# Binder interface on a Chryseobacterium DUF4468 domain

The target is a DUF4468 domain-containing protein from Chryseobacterium. Its site comprises an exposed β-strand, nearby loops and a neighbouring helix. The starting design, a 73-residue minibinder, meets it with a strand, the loop that follows, and a helix.

Target: MKKAFVFFTILSATLAFSQEFILTEDNYKLKDDNSKNYTVLDFPGKNKEELFILTKKYISSNYRGVENEKYKEVVNEQIISDITSLTSRTIFISKKGPNIWRVVNSYEINFKDFKIMIRPTFLHLVNTDNNTKTTIGAFYDSRGILRLQNATYFVDAFTNTFVRNLKKEILDGKTNDW

Starting binder: MKPRIHASEDGESFFLFIDLEGLNPKDSPSSLDKKQKQTLAVVSRIKNPKVRSQLRKAVRKAFREIREELKKQ

Co-folded model of the target and the binder:
């Protein structure tokens, strides 16, 4: 019993290091399993009502709606929310000078007792000066080839930070706190 | 997360990544000042003076935008 528990704990920690998204020409996929466009987070001891409440608090506390951003929920079952980066930016410098961009993702979050499923979708970048939008075509050409090496690091980091911060908020949070 | 600078193969394009989504939106202005100083320190190491100057100005602009967004909170 004790030896099996210790082994399981070590194995679980090892698997957690491989649960990161990368942007592909077919939108976000798990880095270590490109057949999946979602991740599942386990929360032993928290039922779906608790997970739903804590997730809503996380989103409302850390992100403000941008005009025309979409939000939908099915109580205790699902949240679908467009999230624009609030405090993250990428600065792209070309011959014409700097451009500053925000990222917009959609997150589908499904709730069950003791677990959530998160499926991110890249929607577009938004230029902070003129609000023009660019889509995944800014990263991948029509043949699916990456236009500029390392250009996706920004959107990968934003997406994985959202997931990590949500996980932390749920682990640290209590629904009976006022 | 540390700021990251990436250059295109032809040296004509650069990316600088500012990732502050881990900050509490109610953080004090001193937290943002520290992050801005850290970002500018990374930019100061760029050898090309034209790129360094453009990135310094853009970093200051980006942090002004972030501060304005946080005021809307």
């Amino acid at each position: 019993m004790k030896k099996a528990f210790v082994f399981f704990t070590i194995l679980s920690a090892t698997l957690a290091f491989s649960q990161e998204f990368i942007l592909t020409e077919d939108n976000y996929k798990l880095k270590d399993d490109n057949s999946k466009n979602y991740t599942v987070l386990d929360f032993p001891g928290k039922n779906k009502e608790e997970l739903f409440i804590l997730t809503k608090k996380y989103i409302s506390s850390n992100y403000r709606g941008v005009e025309n951003e979409k939000y939908k929920e099915v109580v205790n079952e699902q949240i679908i929310s467009d999230i624009t980066s609030l405090t993250s930016r990428t600065i792209f410098i070309s011959k014409k000078g700097p451009n500053i961009w925000r990222v917009v993702n959609s997150y589908e979050i499904n709730f069950k007792d003791f677990k959530i499923m998160i499926r991110p979708t890249f929607l577009h970048l938004v230029n902070t000066d003129n609000n023009t939008k660019t889509t995944i075509g800014a990263f991948y050409d029509s043949r699916g080839i990456l236009r500029l090496q390392n250009a996706t690091y920004f959107v990968d980091a934003f997406t994985n930070t959202f997931v990590r911060n949500l996980k932390k908020e749920i682990l640290d949070g209590k629904t009976n706190d006022w | 997360m540390k700021p990251r600078i990436h250059a295109s193969e032809d040296g004509e394009s650069f990316f600088l990544f500012i990732d502050l989504e881990g900050l509490n939106p109610k953080d004090s202005p001193s937290s943002l000042d520290k992050k801005q100083k850290q970002t500018l320190a990374v930019v100061s190491r760029i050898k090309n003076p034209k790129v360094r100057s453009q990135l310094r100005k853009a970093v200051r602009k980006a942090f002004r935008e972030i501060r304005e967004e946080l005021k809307k909170q």

All structures and binding outcomes here are computed predictions, not measurements. Each round makes substitutions in the template, the best binder so far, and is compared with it.

## The paired strands and the binder's helix

Round 1 tests L16R+I18L+L70I, and the model predicts impaired binding. In the template, binder L16 and I18 pair through their backbones with target I91 and R89. Their replacements pair with target I93 and I91, a slip of two residues, while binder I70 hardly reaches target T87. Arginine may fit poorly beside the nonpolar target I91, though no substitution is isolated.

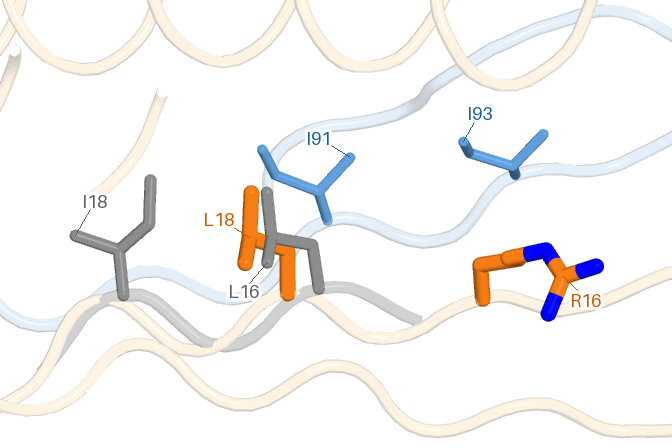
L16R and I18L near target I91 and I93, with old side chains gray (overlaid on the new pose), new ones orange and target residues blue. Throughout, dashed lines are the polar contacts of just the one model drawn; the text goes by what most predictions agree on, which may be fewer bonds.

Round 2 makes E65Q, with no predicted change in affinity. Binder E65 forms a salt bridge with target R89 but sits near the like-charged target D129. Glutamine hydrogen bonds to target R89 and T128, so the lost attraction and the relieved repulsion may cancel.

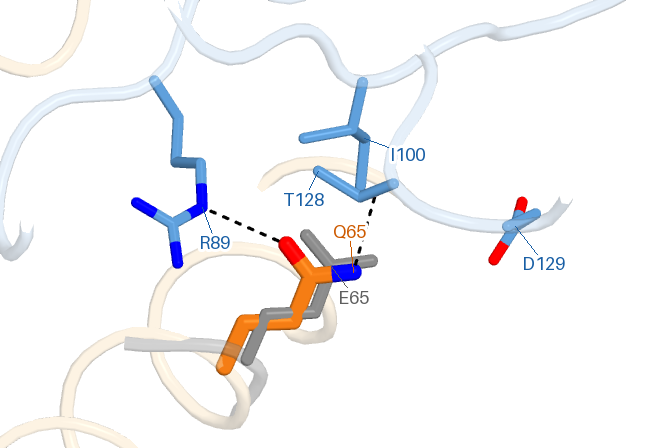
E65Q among target R89, I100, T128 and D129.

In round 3, the E21Q+V59Y+E65V variant is expected to bind far less strongly. It has no reliable placement, so its contacts cannot be read. The substitutions alter binder E21, which hydrogen bonds to the backbone of target L86 to S88, add bulk near target I91, and remove a polar partner of target R89. Any of these could matter.

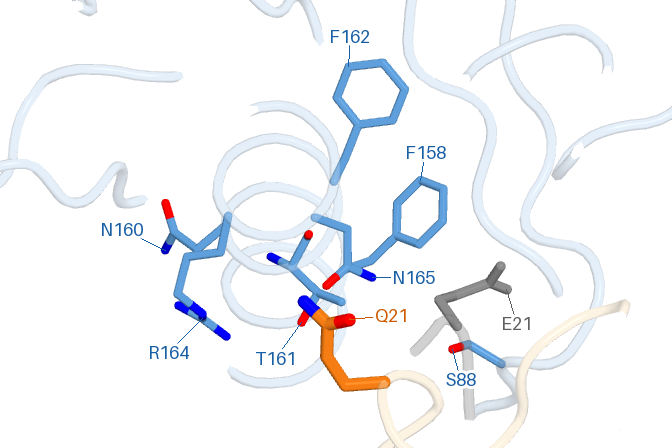
E21Q overlaid on the template's pose, near target S88, F158, T161 and N165.

Adding F14L+Q54A+L70M in round 4 should make binding weaker. Binder L14 keeps the backbone pairing with target I93, and binder M70 still rests on target T87. The shortened binder residue 54 trades target I93 for P98, and binder D19 loses its hydrogen bond to target T161. These modest shifts single out no cause.

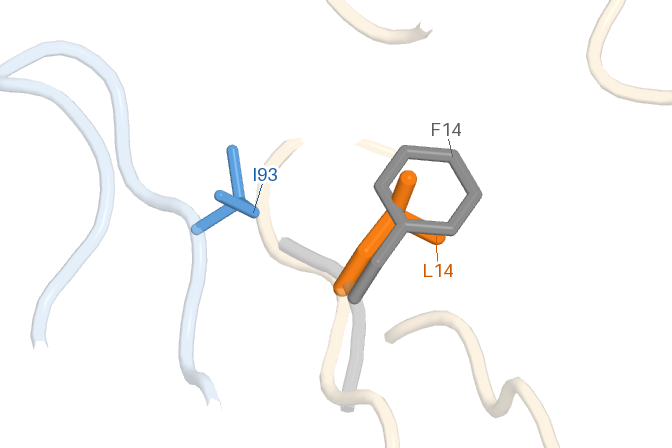
F14L beside target I93.

In round 5, L16F+L20M+E65P is predicted to associate far less readily, and the model cannot settle on a bound arrangement. Binder L16 and L20 normally lie against target I91 and T87. Proline, which lacks a backbone NH, may also disrupt the binder's helix opposite target R89.

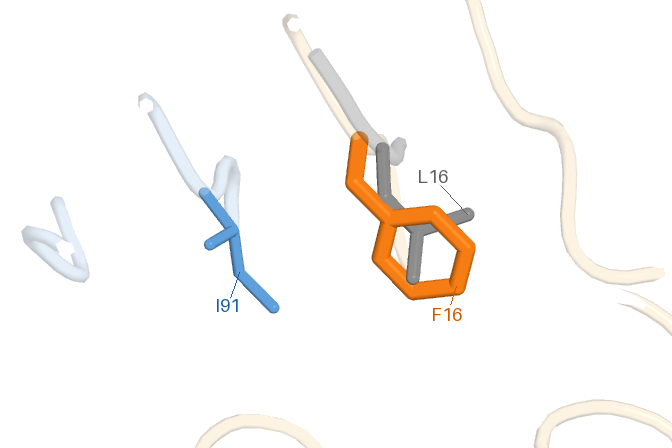
L16F beside target I91.

For F14Y+L55F+E65Q in round 6, the model gives improved binding. Binder Y14 keeps its backbone pairing with target I93. Binder F55 covers target I91 and I93, where leucine reached only I93, and binder V59 now packs against target I91. Binder Q65 behaves as in round 2, where it was neutral, so the gain plausibly involves the aromatic substitutions, perhaps through fuller burial of the isoleucines. All three enter the template.

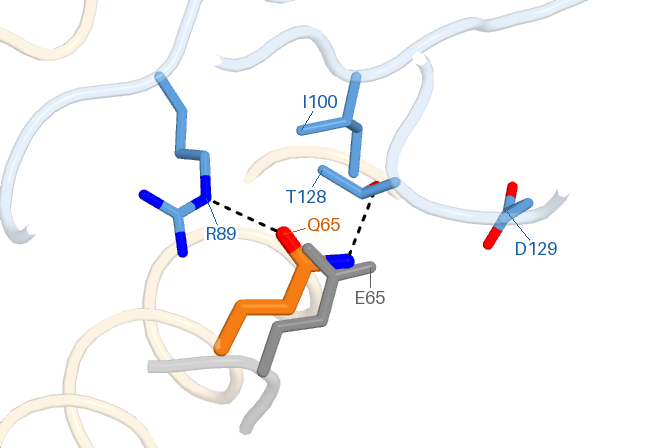
E65Q, within the triple substitution, near target R89, T128 and D129.

## The helix face and the loops

Round 7 tries A62L, with a large predicted loss of affinity. Binder A62 sits against target R89 and I100, and leucine also reaches target I91. However, binder Q65 loses its hydrogen bond to target R89, and binder L20 its backbone pairing with target T87. The larger side chain probably wedges a close-fitting interface apart.

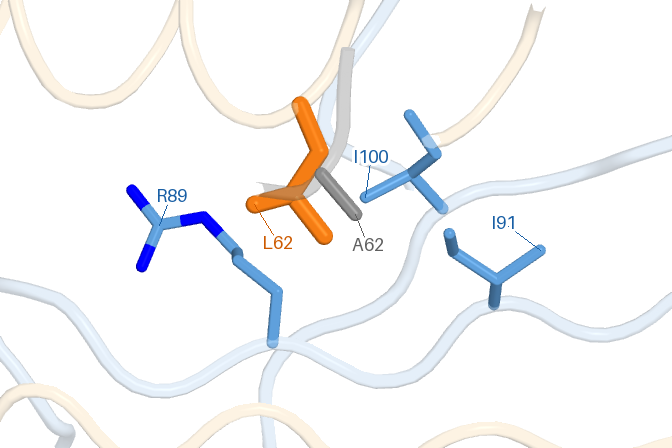
A62L against target R89, I91 and I100.

The L20K variant of round 8 is modelled to bind less strongly. Leucine packs against target T87 and holds it through backbone hydrogen bonds, whereas lysine only grazes it. Binder E21 also lets go of target S88, suggesting that the leucine positions this loop.

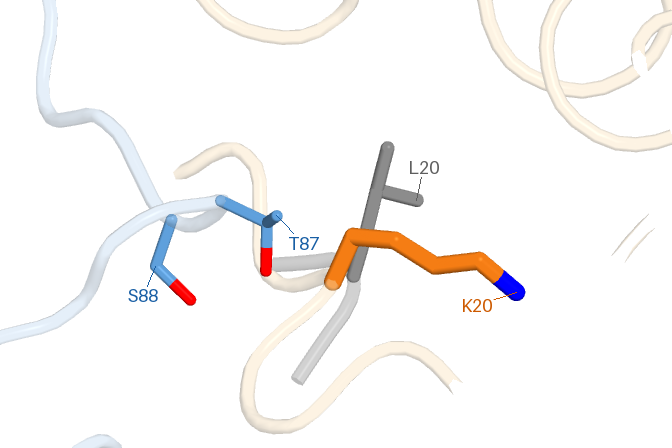
L20K near target T87 and S88, with the template overlaid on the new pose.

In round 9, E9D+E21R+E69Y should weaken binding. Binder D9 picks up a contact with target Q149, but binder R21 keeps only target T161, giving up the glutamate's contacts with target S88 and F158. Binder Y69 lies on target L86 and T87 and forfeits the salt bridge to target R102. Either lost carboxylate could account for the decline.

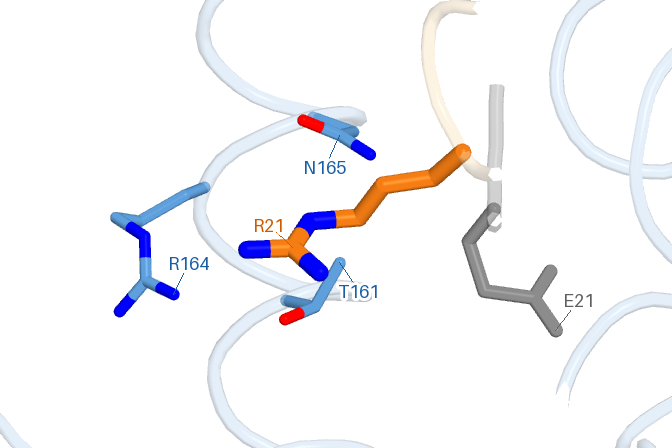
E21R near target T161, R164 and N165, with the template overlaid on the new pose.

Round 10's E9L+E21I+K61V is predicted to associate much less readily, with no dependable docking geometry. Binder E9 has no steady target contact to lose. The likelier costs are at binder positions 21 and 61, where nonpolar side chains can supply neither the hydrogen bond to target S88 nor the salt bridge to target D129.

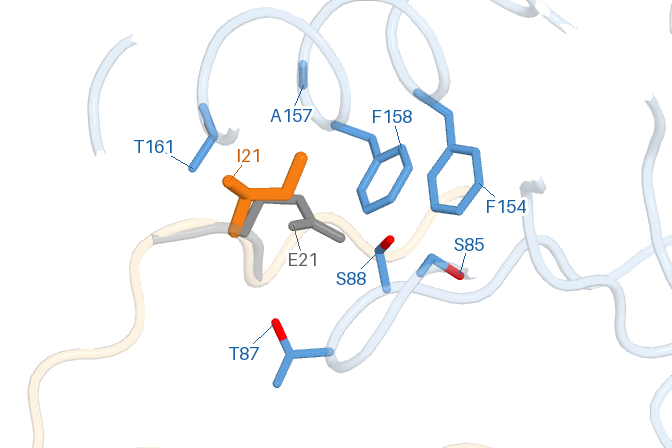
E21I overlaid on the template's pose, near target T87, S88, F158 and T161.

With K61Q in round 11, modelled binding is essentially unaltered. Glutamine packs against target I100 as lysine does and replaces the salt bridge to target D129 with a hydrogen bond. A neutral polar partner appears sufficient, and the template keeps lysine.

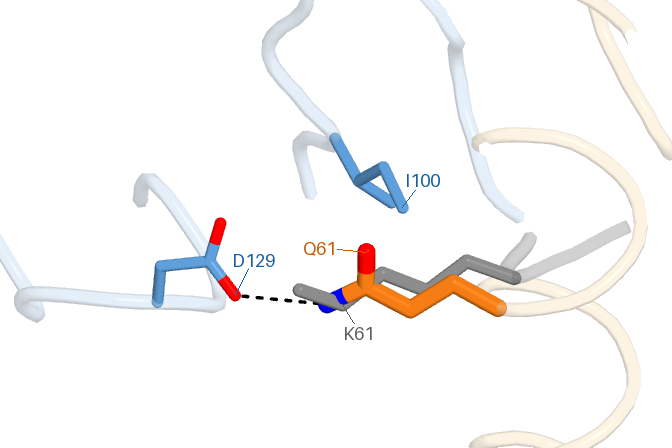
K61Q beside target I100 and D129.

Round 12 introduces Q54M, and predicted affinity stays about level. Both side chains rest on target I93, so the greasier methionine finds no new partner. The template keeps glutamine.

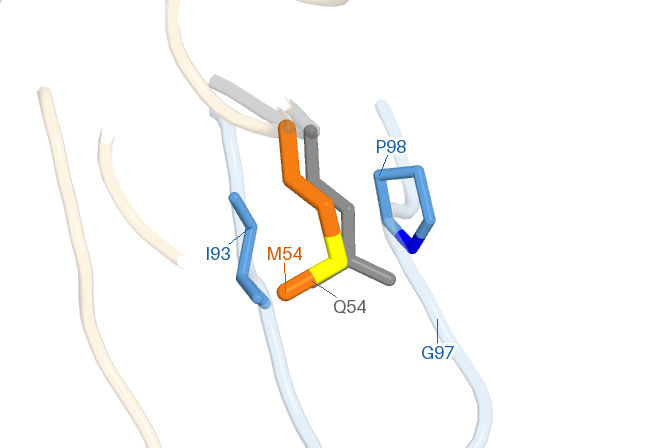
Q54M near target I93, G97 and P98.

## The binder's strand and its surroundings

In round 13, the F17Y variant is expected to bind more strongly. In the template, binder F17 packs only against target F154. Tyrosine keeps that contact and adds target S88, R89, T90 and A157, spanning the target's strand and helix. Its hydroxyl shows no hydrogen bond to the target, so better filling of this groove is the likely benefit. The template takes on Y17.

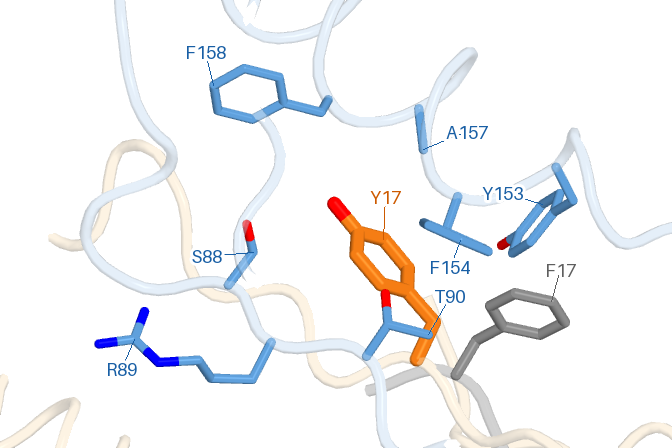
F17Y among target S88, R89, T90, F154 and A157.

Adding G22R in round 14 should make binding far weaker. The arginine packs against target N165 and forms a salt bridge with target E169, but neighbouring binder E21 loses its hydrogen bonds to the backbone of target L86 and T87. Glycine may allow a loop shape that those bonds require.

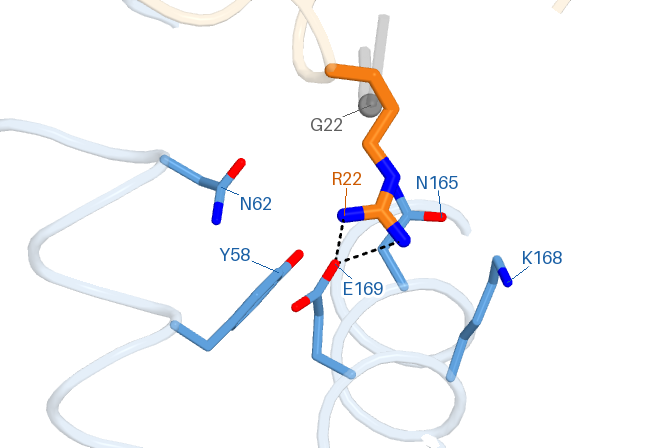
G22R near target N165, K168 and E169.

For Q54R in round 15, the model gives severely impaired binding. Arginine stays on target I93 and adds a hydrogen bond to the backbone of target S94, so the contacts do not explain the result. Since methionine is tolerated here, the positive charge near target K95 is one possible cause.

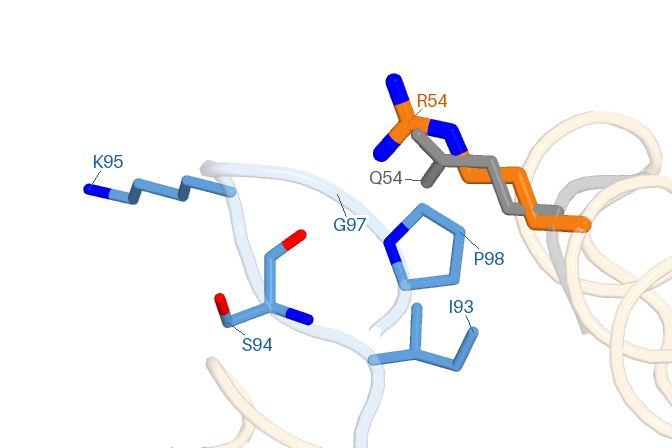
Q54R near target I93, S94 and K95.

Round 16 tests L16Q, and predicted affinity falls sharply. The leucine's backbone pairs with target I91, while glutamine only brushes target I91 and F92. Binder F15 also loses target F154. As round 1 hinted, a nonpolar side chain here may keep the strand seated.

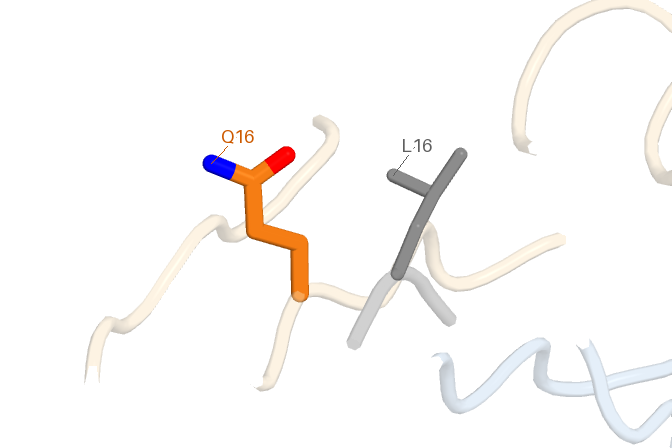
L16Q, with the template overlaid on the new pose and no target residue close enough to draw.

The Y17V variant of round 17 is modelled to associate less readily. Valine touches target Y153 and F154 but gives up the tyrosine's reach to target S88, R89, T90 and A157. Hydrogen bonds gained nearby apparently cannot make up for the emptier groove.

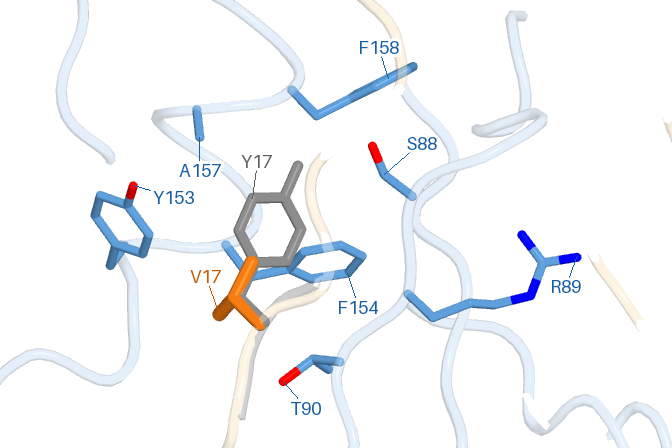
Y17V among target S88, T90, Y153, F154 and A157.

In round 18, E9K+F15I+I66L is predicted to bind far more weakly. Binder I15 keeps target F92 and A151 and gains L148, but loses N150 and F154. Binder L66 loses target R89, and binder L20 no longer pairs with target T87. Binder position 9 had little contact to begin with, so the other two substitutions are likelier causes.

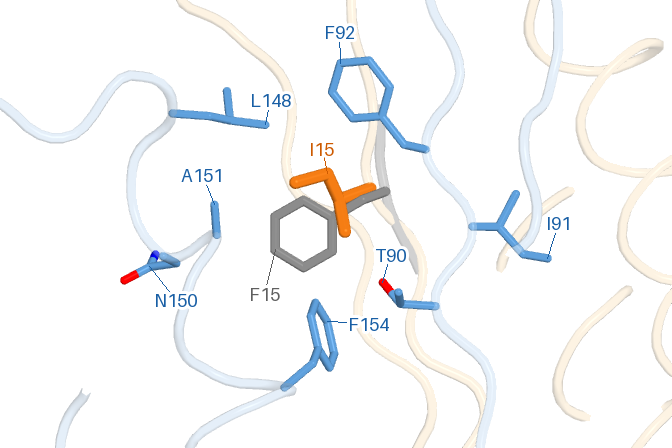
F15I among target F92, L148, A151 and F154.

## What the target wants

The best design is the round 13 template, carrying F14Y+F17Y+L55F+E65Q. It has a confidently modelled interface and is predicted to bind far better than the starting binder.

Final binder: MKPRIHASEDGESYFLYIDLEGLNPKDSPSSLDKKQKQTLAVVSRIKNPKVRSQFRKAVRKAFRQIREELKKQ

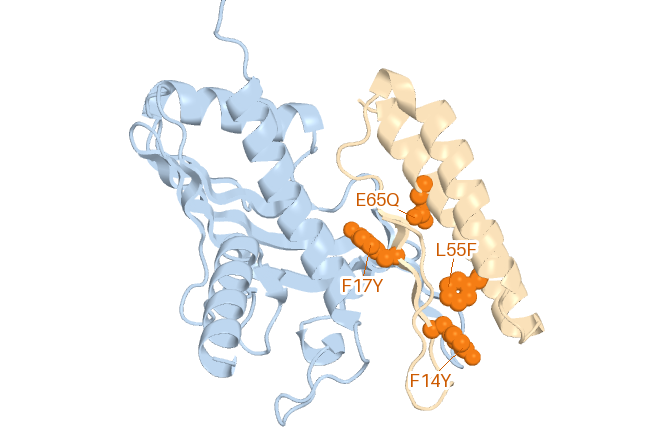
The final complex, with the target pale blue, the binder pale orange and side chains that differ from the start as orange spheres.

The predictions favor a binder whose residues 14, 16, 18 and 20 pair by backbone with target I93, I91, R89 and T87, with leucine at 16 and 20. They favor tyrosine at binder position 17, between the target's strand and helix, and probably phenylalanine at 15, against target F92 and F154. The binder's loop does best with G22 and with E21 hydrogen bonding around target S88, although E21 is never changed alone.

On the binder's helix, the favored pattern is a small residue at 62, lysine or glutamine at 61 facing target D129, and glutamate or glutamine at 65 facing target R89. F55 over target I91 and I93, and E69 opposite target R102, look useful but are tested only in combinations.

The predictions argue against polar side chains at binder positions 16 and 20, valine at 17, bulk at 62, and arginine at 22 or 54. A new contact seems worth little when it disturbs the strand pairing or the loop that extends it.